The target is a biotin attachment protein from Alphaproteobacteria, possibly a single domain of it.

Target sequence: MDIRIAEDFWAGRMLPEGIVERWIAEHGSQVEAGAPVAEVRIEDSLHEIIAPVSGRLVAYVAKNDIVEPGSVIGQIA

Starting antibody Fv, numbered sequentially along each chain: VH: QVQLQQSGAELVRPGTSVKVSCKASGYTFTSHYMQWIKQRPGQGLEWIGVIDPSDGDTDYNANFKGKATLTADKSSSIVYMQLSSLTSDDSAVYFCAREGYGLSRVLEYWGQGTTLTVSS VL: DVVMTQTPLSLPVSLGDQASISCSSSQSVLSSNGFNYLHWYLQKPGQSPKLLIYKASNRASGVPDRFSGSGSGTYFTLKISRVEAEDLGVYFCSQAHFKAITFGGGTKLEIK

The predicted pose of the binder on its target:
Amino acid sequence: MDIRIAEDFWAGRMLPEGIVERWIAEHGSQVEAGAPVAEVRIEDSLHEIIAPVSGRLVAYVAKNDIVEPGSVIGQIA
Amino acid sequence: QVQLQQSGAELVRPGTSVKVSCKASGYTFTSHYMQWIKQRPGQGLEWIGVIDPSDGDTDYNANFKGKATLTADKSSSIVYMQLSSLTSDDSAVYFCAREGYGLSRVLEYWGQGTTLTVSS
Amino acid sequence: DVVMTQTPLSLPVSLGDQASISCSSSQSVLSSNGFNYLHWYLQKPGQSPKLLIYKASNRASGVPDRFSGSGSGTYFTLKISRVEAEDLGVYFCSQAHFKAITFGGGTKLEIK
Repeated sequence: MDIRIAEDFWAGRMLPEGIVERWIAEHGSQVEAGAPVAEVRIEDSLHEIIAPVSGRLVAYVAKNDIVEPGSVIGQIA
Repeated sequence: QVQLQQSGAELVRPGTSVKVSCKASGYTFTSHYMQWIKQRPGQGLEWIGVIDPSDGDTDYNANFKGKATLTADKSSSIVYMQLSSLTSDDSAVYFCAREGYGLSRVLEYWGQGTTLTVSS
Repeated sequence: DVVMTQTPLSLPVSLGDQASISCSSSQSVLSSNGFNYLHWYLQKPGQSPKLLIYKASNRASGVPDRFSGSGSGTYFTLKISRVEAEDLGVYFCSQAHFKAITFGGGTKLEIK
């Protein structure tokens, strides 16, 4: 199950860029559906990315990587 | 148990610099960001900045850029805040605060505070 | 920066009273994920602030159930159902939806 950044976090924004602020959950750890796993900064606001299902987190991106609407930043295996 | 032990009170003259320490224990030092908060007597709380102790990455309130510098020493589990070019407006209590587990930017654990007095 | 406005600035009470503190923000702190990034802290005299409520309505560990938080978007309320002596001090709201964390000016809960 992919961890996808919802496009509506950019609603009303001028630029389509975001920055991975951090991972809240560690790569390889067990996460629960509904728990925050990452934080993305878009302009001056911070957005927690929520696990869509329970499982083991596989991170594809690192802190300070640039992301866009619809980016897949990891998966739940 | 999580503990944040800050260095003692400082009495300094204007134009000098001071370095406040925050020693962390009871958790993995590099796994949580450390925030710094200013409180002037009888006034509210003001965010200074944040440091990621794992890589030294920092971010600052615009009002404190050039005033505050945050560093971390992983070997001792200490975060430092240096304040430069001190004026009477810098007289305050300064807190380090760590975020809660899985609670981004929720300040669950606070140091005891360090009182800084800048006196001419 | 997001301005956080608390009312009242001072709230005198008798022990056992209900107390209500309001906090408004100049911008919404509600994320598209459905969470409000609004937190409450209590600072007792001579102490560091302590977390009471996170994400608008969740009590921190060890916080009695007489404390409750509510609200969404730009307007939030902290309620204490029966004030006890250990509840006295200054209450701060804080937002963490935006990069620069900002705090309300505080509400002093005190005995009348």

All structures and binding changes described here are computed predictions, not measurements.

The first variant combines heavy p.Tyr33Glu, p.Asp55Glu and p.Ser104Gln, and predicted affinity is essentially unchanged. In CDR-H1, Glu33 keeps the packing against target Arg22 and adds a salt bridge, but in CDR-H2, Glu55 gives up the bridge to target Lys63. In CDR-H3, Gln104 still hydrogen-bonds to target Arg22, loses the bond to Glu39, and packs against Ile24, Glu39 and Glu48. Gains and losses may cancel, and the starting design is retained.

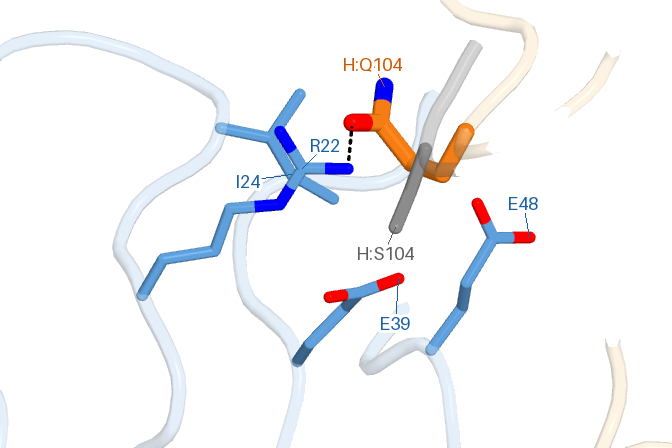
Heavy p.Ser104Gln with target Arg22, Ile24, Glu39 and Glu48; close-ups show the old side chain in gray, the new in orange and target residues in blue. These views use one predicted model apiece and draw its polar contacts as dashes; some don't hold up in repeat predictions, and the text doesn't count them.

Heavy p.Asp55Ala with light p.Tyr37Arg and p.Lys99Tyr is expected to hurt greatly. Heavy Asp55 pairs with target Lys63, light Tyr37 (CDR-L1) hydrogen-bonds to target Glu48, and light Lys99 (CDR-L3) makes a backbone bond with target Asp44. The variant cannot be placed reliably, and no single substitution can be blamed.

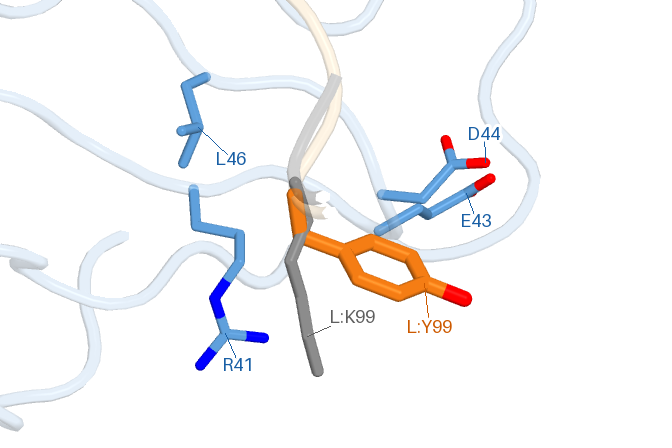
Light p.Lys99Tyr, overlaid on the earlier pose, with target Arg41, Glu43, Asp44 and Leu46.

With heavy p.Gly102Ile alone, predicted affinity is much lower. This CDR-H3 glycine only grazes target Ile24 and Pro36, and the variant has no dependable pose. The loop may lack room for isoleucine or need glycine's backbone freedom.

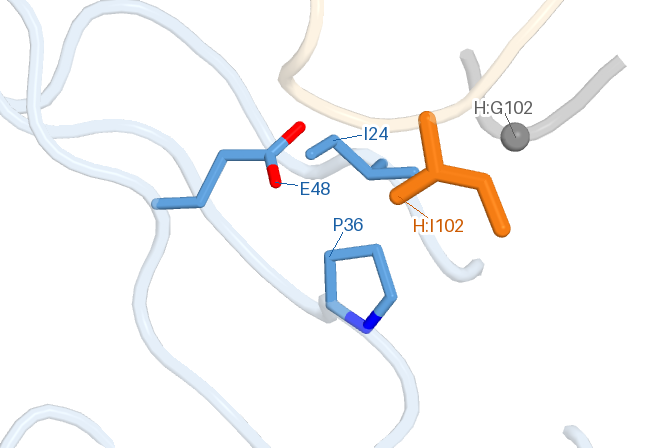
Heavy p.Gly102Ile, overlaid on the earlier pose, with target Ile24, Pro36 and Glu48.

Heavy p.Tyr33Arg is expected to hurt severely. Tyrosine rests against target Arg22, whereas arginine leaves the binding mode uncertain. Repulsion between the two positive charges is plausible, since glutamate is accommodated here in the first variant.

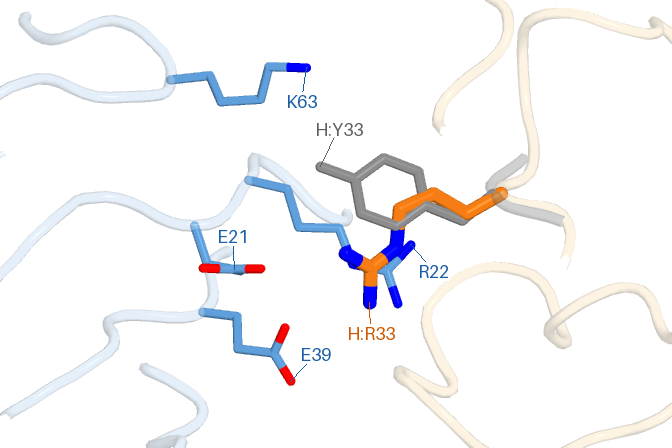
Heavy p.Tyr33Arg, overlaid on the earlier pose, with target Glu21, Arg22, Glu39 and Lys63.

Pairing heavy p.Arg105Tyr with light p.His97Asn lowers predicted affinity. Both original residues engage target Leu46, heavy Arg105 (CDR-H3) by packing and light His97 (CDR-L3) by hydrogen bonds to its backbone. The new arrangement is unresolved, so either substitution could be responsible.

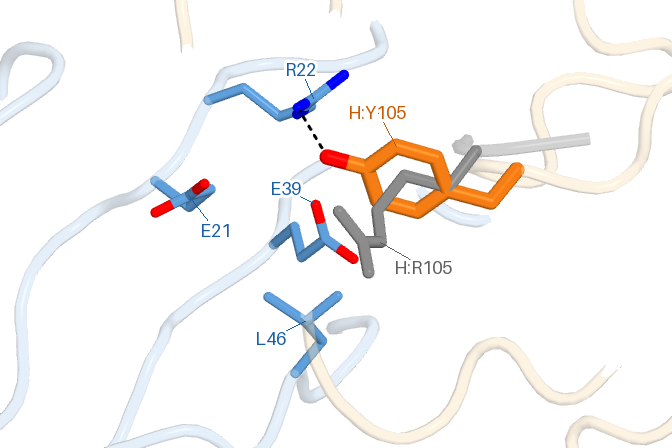
Heavy p.Arg105Tyr with target Glu21, Arg22, Glu39 and Leu46.

Heavy p.Tyr33Gln and p.Gly102Ile with light p.Ser31Ile give much lower predicted affinity. The variant removes the ring beside target Arg22 and enlarges a CDR-L1 serine that skims target Phe9 and His47. No trustworthy pose emerges. Because heavy p.Gly102Ile is damaging by itself, little can be inferred about the other two.

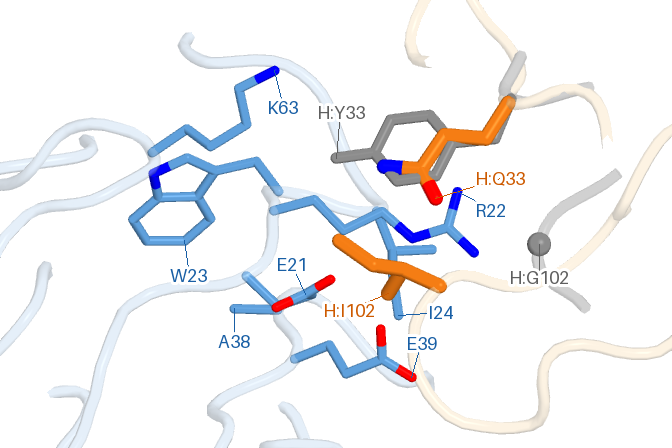
Heavy p.Tyr33Gln and p.Gly102Ile, overlaid on the earlier pose, with target Glu21, Arg22, Ile24, Glu39 and Lys63.

Heavy p.Ser104Thr is expected to hurt substantially. Serine hydrogen-bonds to target Arg22 and Glu39, and although threonine keeps the hydroxyl, the complex is no longer modelled with confidence. The longer glutamine is accommodated in the first variant, suggesting that the difficulty is branching next to the backbone rather than size.

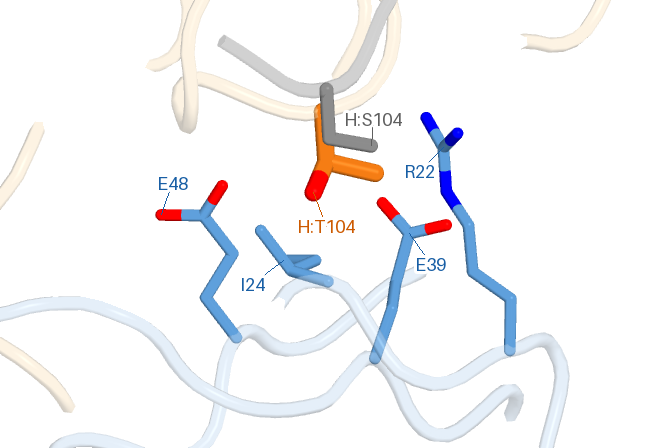
Heavy p.Ser104Thr, overlaid on the earlier pose, with target Arg22, Ile24, Glu39 and Glu48.

Light p.Ser32Pro, in CDR-L1, is expected to help. Serine packs against Phe9 in a target helix, while proline reaches both Asp8 and Phe9. Light Tyr37 also gains a hydrogen bond to the backbone of target Glu48. The ring probably adds nonpolar surface and steadies the loop. This becomes the best design so far.

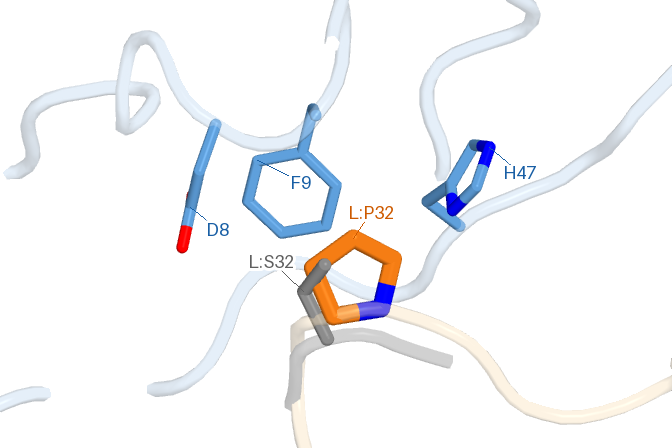
Light p.Ser32Pro with target Asp8, Phe9 and His47.

On that background, light p.His97Glu sharply lowers predicted affinity. Glutamate keeps the backbone-to-backbone bond with target Leu46 but loses histidine's other bond to it and the packing on Ser45. Light Tyr37 also loses its new bond. These losses apparently outweigh gains elsewhere, including a hydrogen bond from heavy Tyr33 to target Glu21.

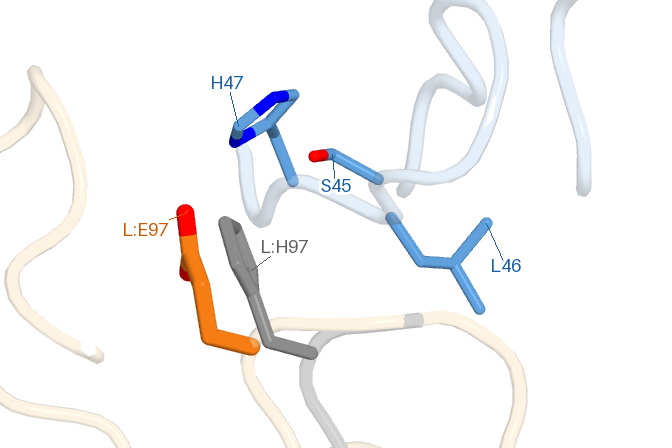
Light p.His97Glu with target Ser45, Leu46 and His47.

When light p.His97Glu is combined with light p.Lys99Ile, predicted affinity is higher than for the best design so far. Lys99 makes only glancing contacts in that design, whereas Ile99 packs against target Arg41, Asp44, Ser45 and Leu46 and makes a backbone bond with Asp44. Light Glu97 now hydrogen-bonds to target His47, and heavy Asp59 (CDR-H2) gains a salt bridge with target Arg41. Comparison with the preceding variant attributes the recovery to isoleucine, probably through better packing and removal of a positive charge near Arg41, though it is not tested without Glu97. Both substitutions are carried forward.

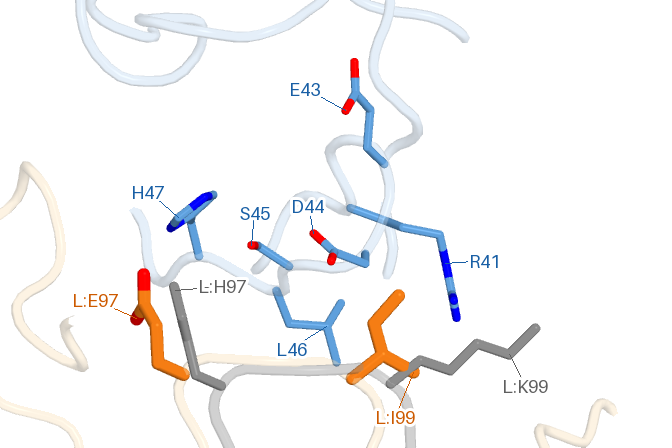
Light p.Lys99Ile and p.His97Glu with target Arg41, Asp44, Ser45, Leu46 and His47.

Heavy p.Tyr33Phe with the reversion light p.Pro32Ser is expected to hurt considerably. Heavy Tyr33 now hydrogen-bonds to target Glu21, and phenylalanine lacks its hydroxyl, while serine undoes the earlier gain beside target Asp8 and Phe9. With the pose uncertain, both may contribute.

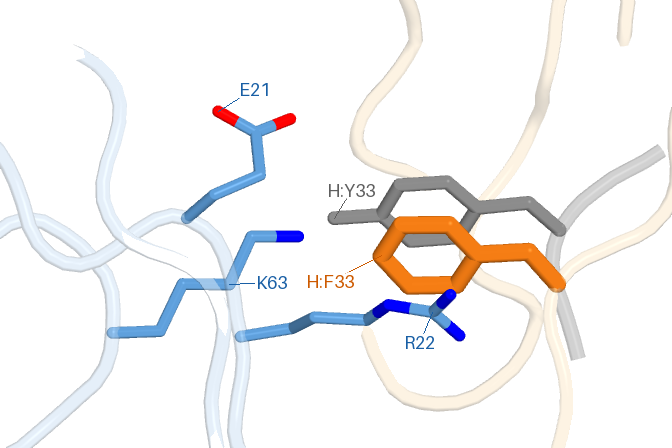
Heavy p.Tyr33Phe with target Glu21, Arg22 and Lys63.

For light p.Pro32Gln with p.Asn33Leu, predicted affinity is far lower. Asn33, also in CDR-L1, hydrogen-bonds to the backbone of target Glu48 and packs against Ile50. Leucine's side chain cannot form that bond, and glutamine lacks proline's rigidity, but the variant docks too uncertainly to separate these explanations.

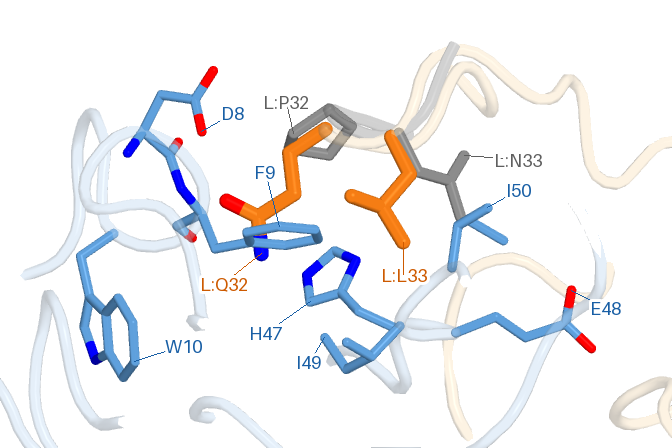
Light p.Asn33Leu and p.Pro32Gln, overlaid on the earlier pose, with target Asp8, Phe9, His47, Glu48 and Ile50.

Light p.Tyr37Val is expected to hurt markedly. Tyrosine both packs against and hydrogen-bonds to target Glu48, while valine makes no lasting contact with the target. Light Pro32 and Asn33 also lose their packing on target Asp8 and Ile50, respectively. The site appears to need tyrosine's reach and polar tip.

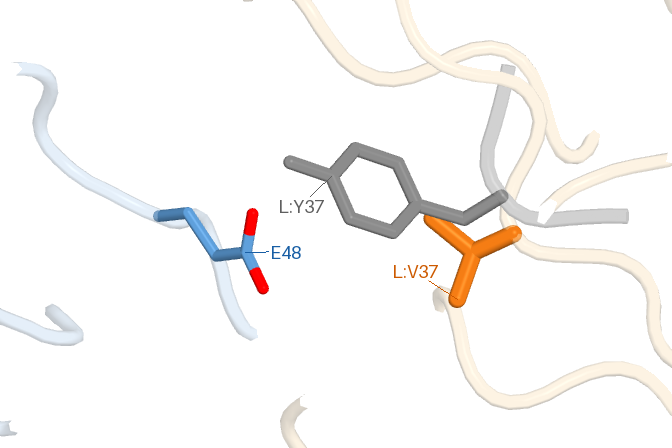
Light p.Tyr37Val with target Glu48.

Heavy p.Asp59Gly and p.Glu99His with light p.Pro32Leu leave predicted affinity much lower. The heavy substitutions remove the carboxylates that pair with target Arg41 and Arg22, the latter from CDR-H3, and leucine replaces the proline against the target helix. No reliable complex results. Lost charge pairing is a reasonable explanation, but no substitution is isolated.

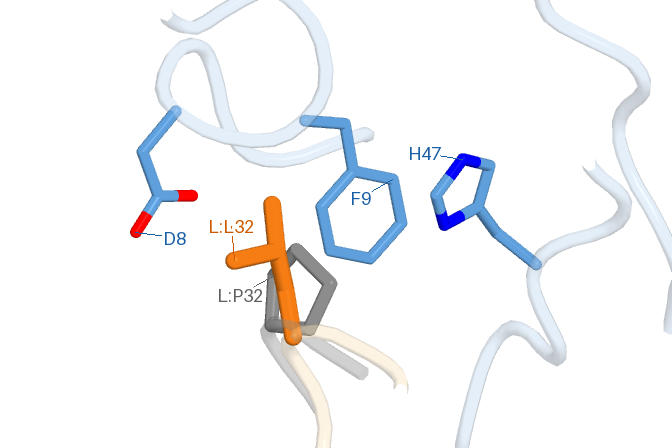
Light p.Pro32Leu with target Asp8, Phe9 and His47.

Light p.Phe98Asp with p.Ile99Pro, both in CDR-L3, is expected to hurt greatly. Phe98 packs against target Asp44 and Ser45, and Ile99 makes a backbone bond with Asp44. The variant's placement is unclear, but aspartate could repel Asp44, and proline has no amide hydrogen to donate.

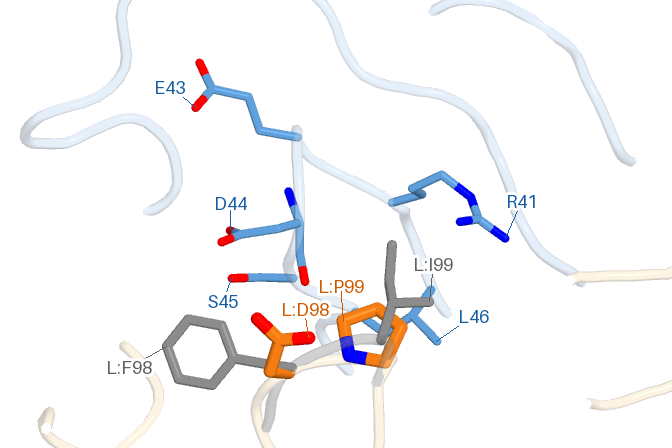
Light p.Ile99Pro and p.Phe98Asp, overlaid on the earlier pose, with target Arg41, Glu43, Asp44, Ser45 and Leu46.

Heavy p.Asp57Glu with light p.Ala96Ser and p.Phe98Lys raises predicted affinity. In CDR-H2, the longer Glu57 keeps the salt bridge to target Lys63 and adds a hydrogen bond to Asn64. Light Lys98 retains the packing on target Asp44 and Ser45, adding a salt bridge to the former and a hydrogen bond to the latter, despite nearby target Arg13. Light residue 96 (CDR-L3) has no persistent target contact before or after. The new polar contacts probably explain the gain, and all three substitutions enter the best design so far.

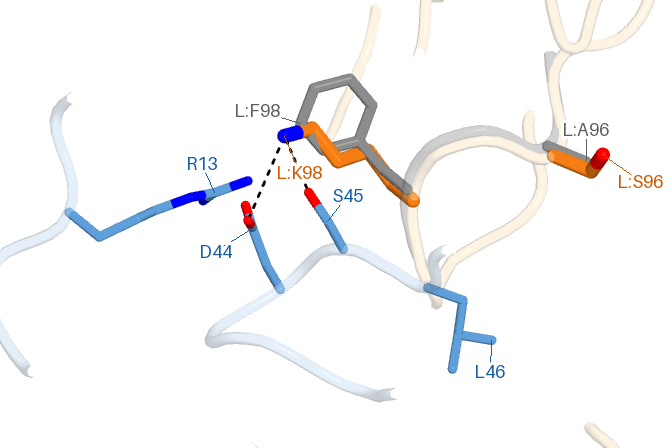
Light p.Phe98Lys and p.Ala96Ser with target Arg13, Asp44, Ser45 and Leu46.

Light p.Lys98Ile is expected to hurt severely. Isoleucine only brushes target Asp44 and Ser45, forfeiting lysine's salt bridge and hydrogen bond, and light Ile99 stops packing against Asp44. A new bridge between heavy Arg105 and target Glu39 does not compensate. Since phenylalanine also packs here, reach probably matters as well as charge.

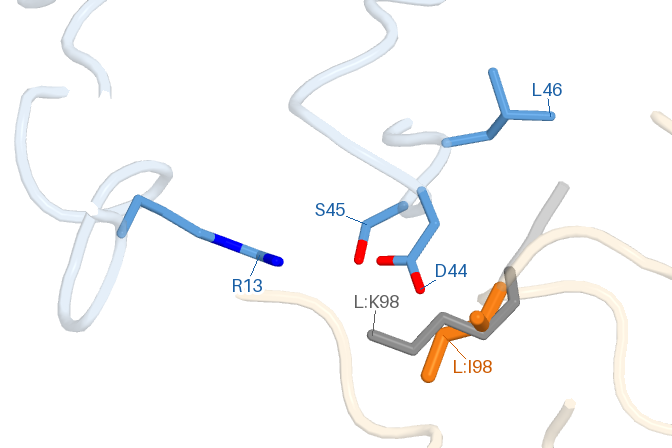
Light p.Lys98Ile with target Arg13, Asp44, Ser45 and Leu46.

With heavy p.Tyr33Phe, p.Glu57Asp and p.Ser104Gly, predicted affinity is far lower. Phe33 still packs against target Glu21 and Arg22 but makes no hydrogen bonds, and Asp57 holds target Lys63 but not Asn64. Gly104 trades the bonds to target Arg22 and Glu39 for a backbone bond to Glu48. The combined loss of side-chain hydrogen bonds is the likely cause, and the variant is not kept.

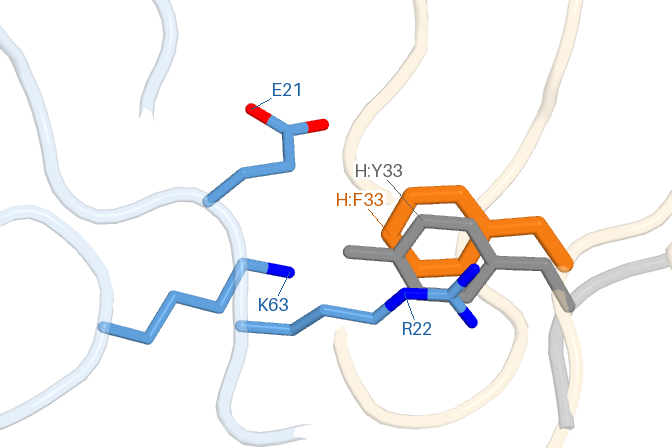
Heavy p.Tyr33Phe with target Glu21, Arg22 and Lys63.

The best design overall carries heavy p.Asp57Glu and light p.Ser32Pro, p.Ala96Ser, p.His97Glu, p.Phe98Lys and p.Lys99Ile. Its interface is modelled with confidence, and its predicted affinity is much higher than that of the starting design.

Final sequence: VH: QVQLQQSGAELVRPGTSVKVSCKASGYTFTSHYMQWIKQRPGQGLEWIGVIDPSDGETDYNANFKGKATLTADKSSSIVYMQLSSLTSDDSAVYFCAREGYGLSRVLEYWGQGTTLTVSS VL: DVVMTQTPLSLPVSLGDQASISCSSSQSVLSPNGFNYLHWYLQKPGQSPKLLIYKASNRASGVPDRFSGSGSGTYFTLKISRVEAEDLGVYFCSQSEKIAITFGGGTKLEIK

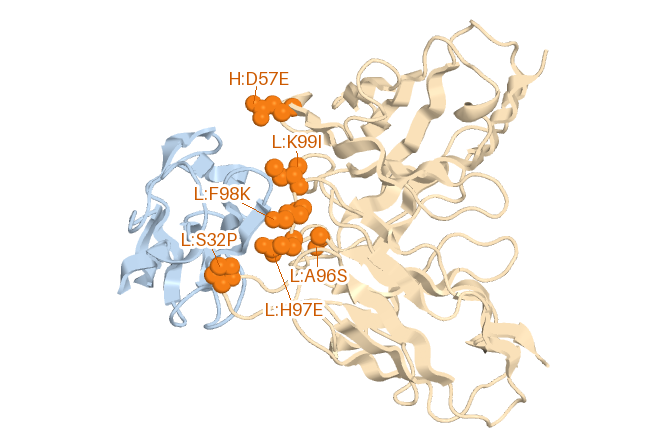
The final complex, with the target in pale blue, the binder in pale orange and side chains that differ from the start as orange spheres.

The predictions favor a heavy chain that meets the target's basic residues with acids: Asp52, Asp55 and Glu57 around target Lys63, Asp59 at target Arg41, and Glu99 at target Arg22. They also favor hydroxyls at heavy Tyr33 and Ser104 for target Glu21, Arg22 and Glu39, and glycine at heavy 102. On the light chain, Pro32 suits target Asp8 and Phe9, Phe35 covers target Ile50, and Asn33, Tyr37 and Lys55 engage target Glu48. Light CDR-L3 does best with backbone bonds to target Asp44 and Leu46, a long positive side chain at 98 and a hydrophobic one at 99. The predictions disfavor arginine at heavy 33, isoleucine at heavy 102 or light 98, threonine at heavy 104, valine at light 37, and glutamate at light 97 while lysine remains at light 99.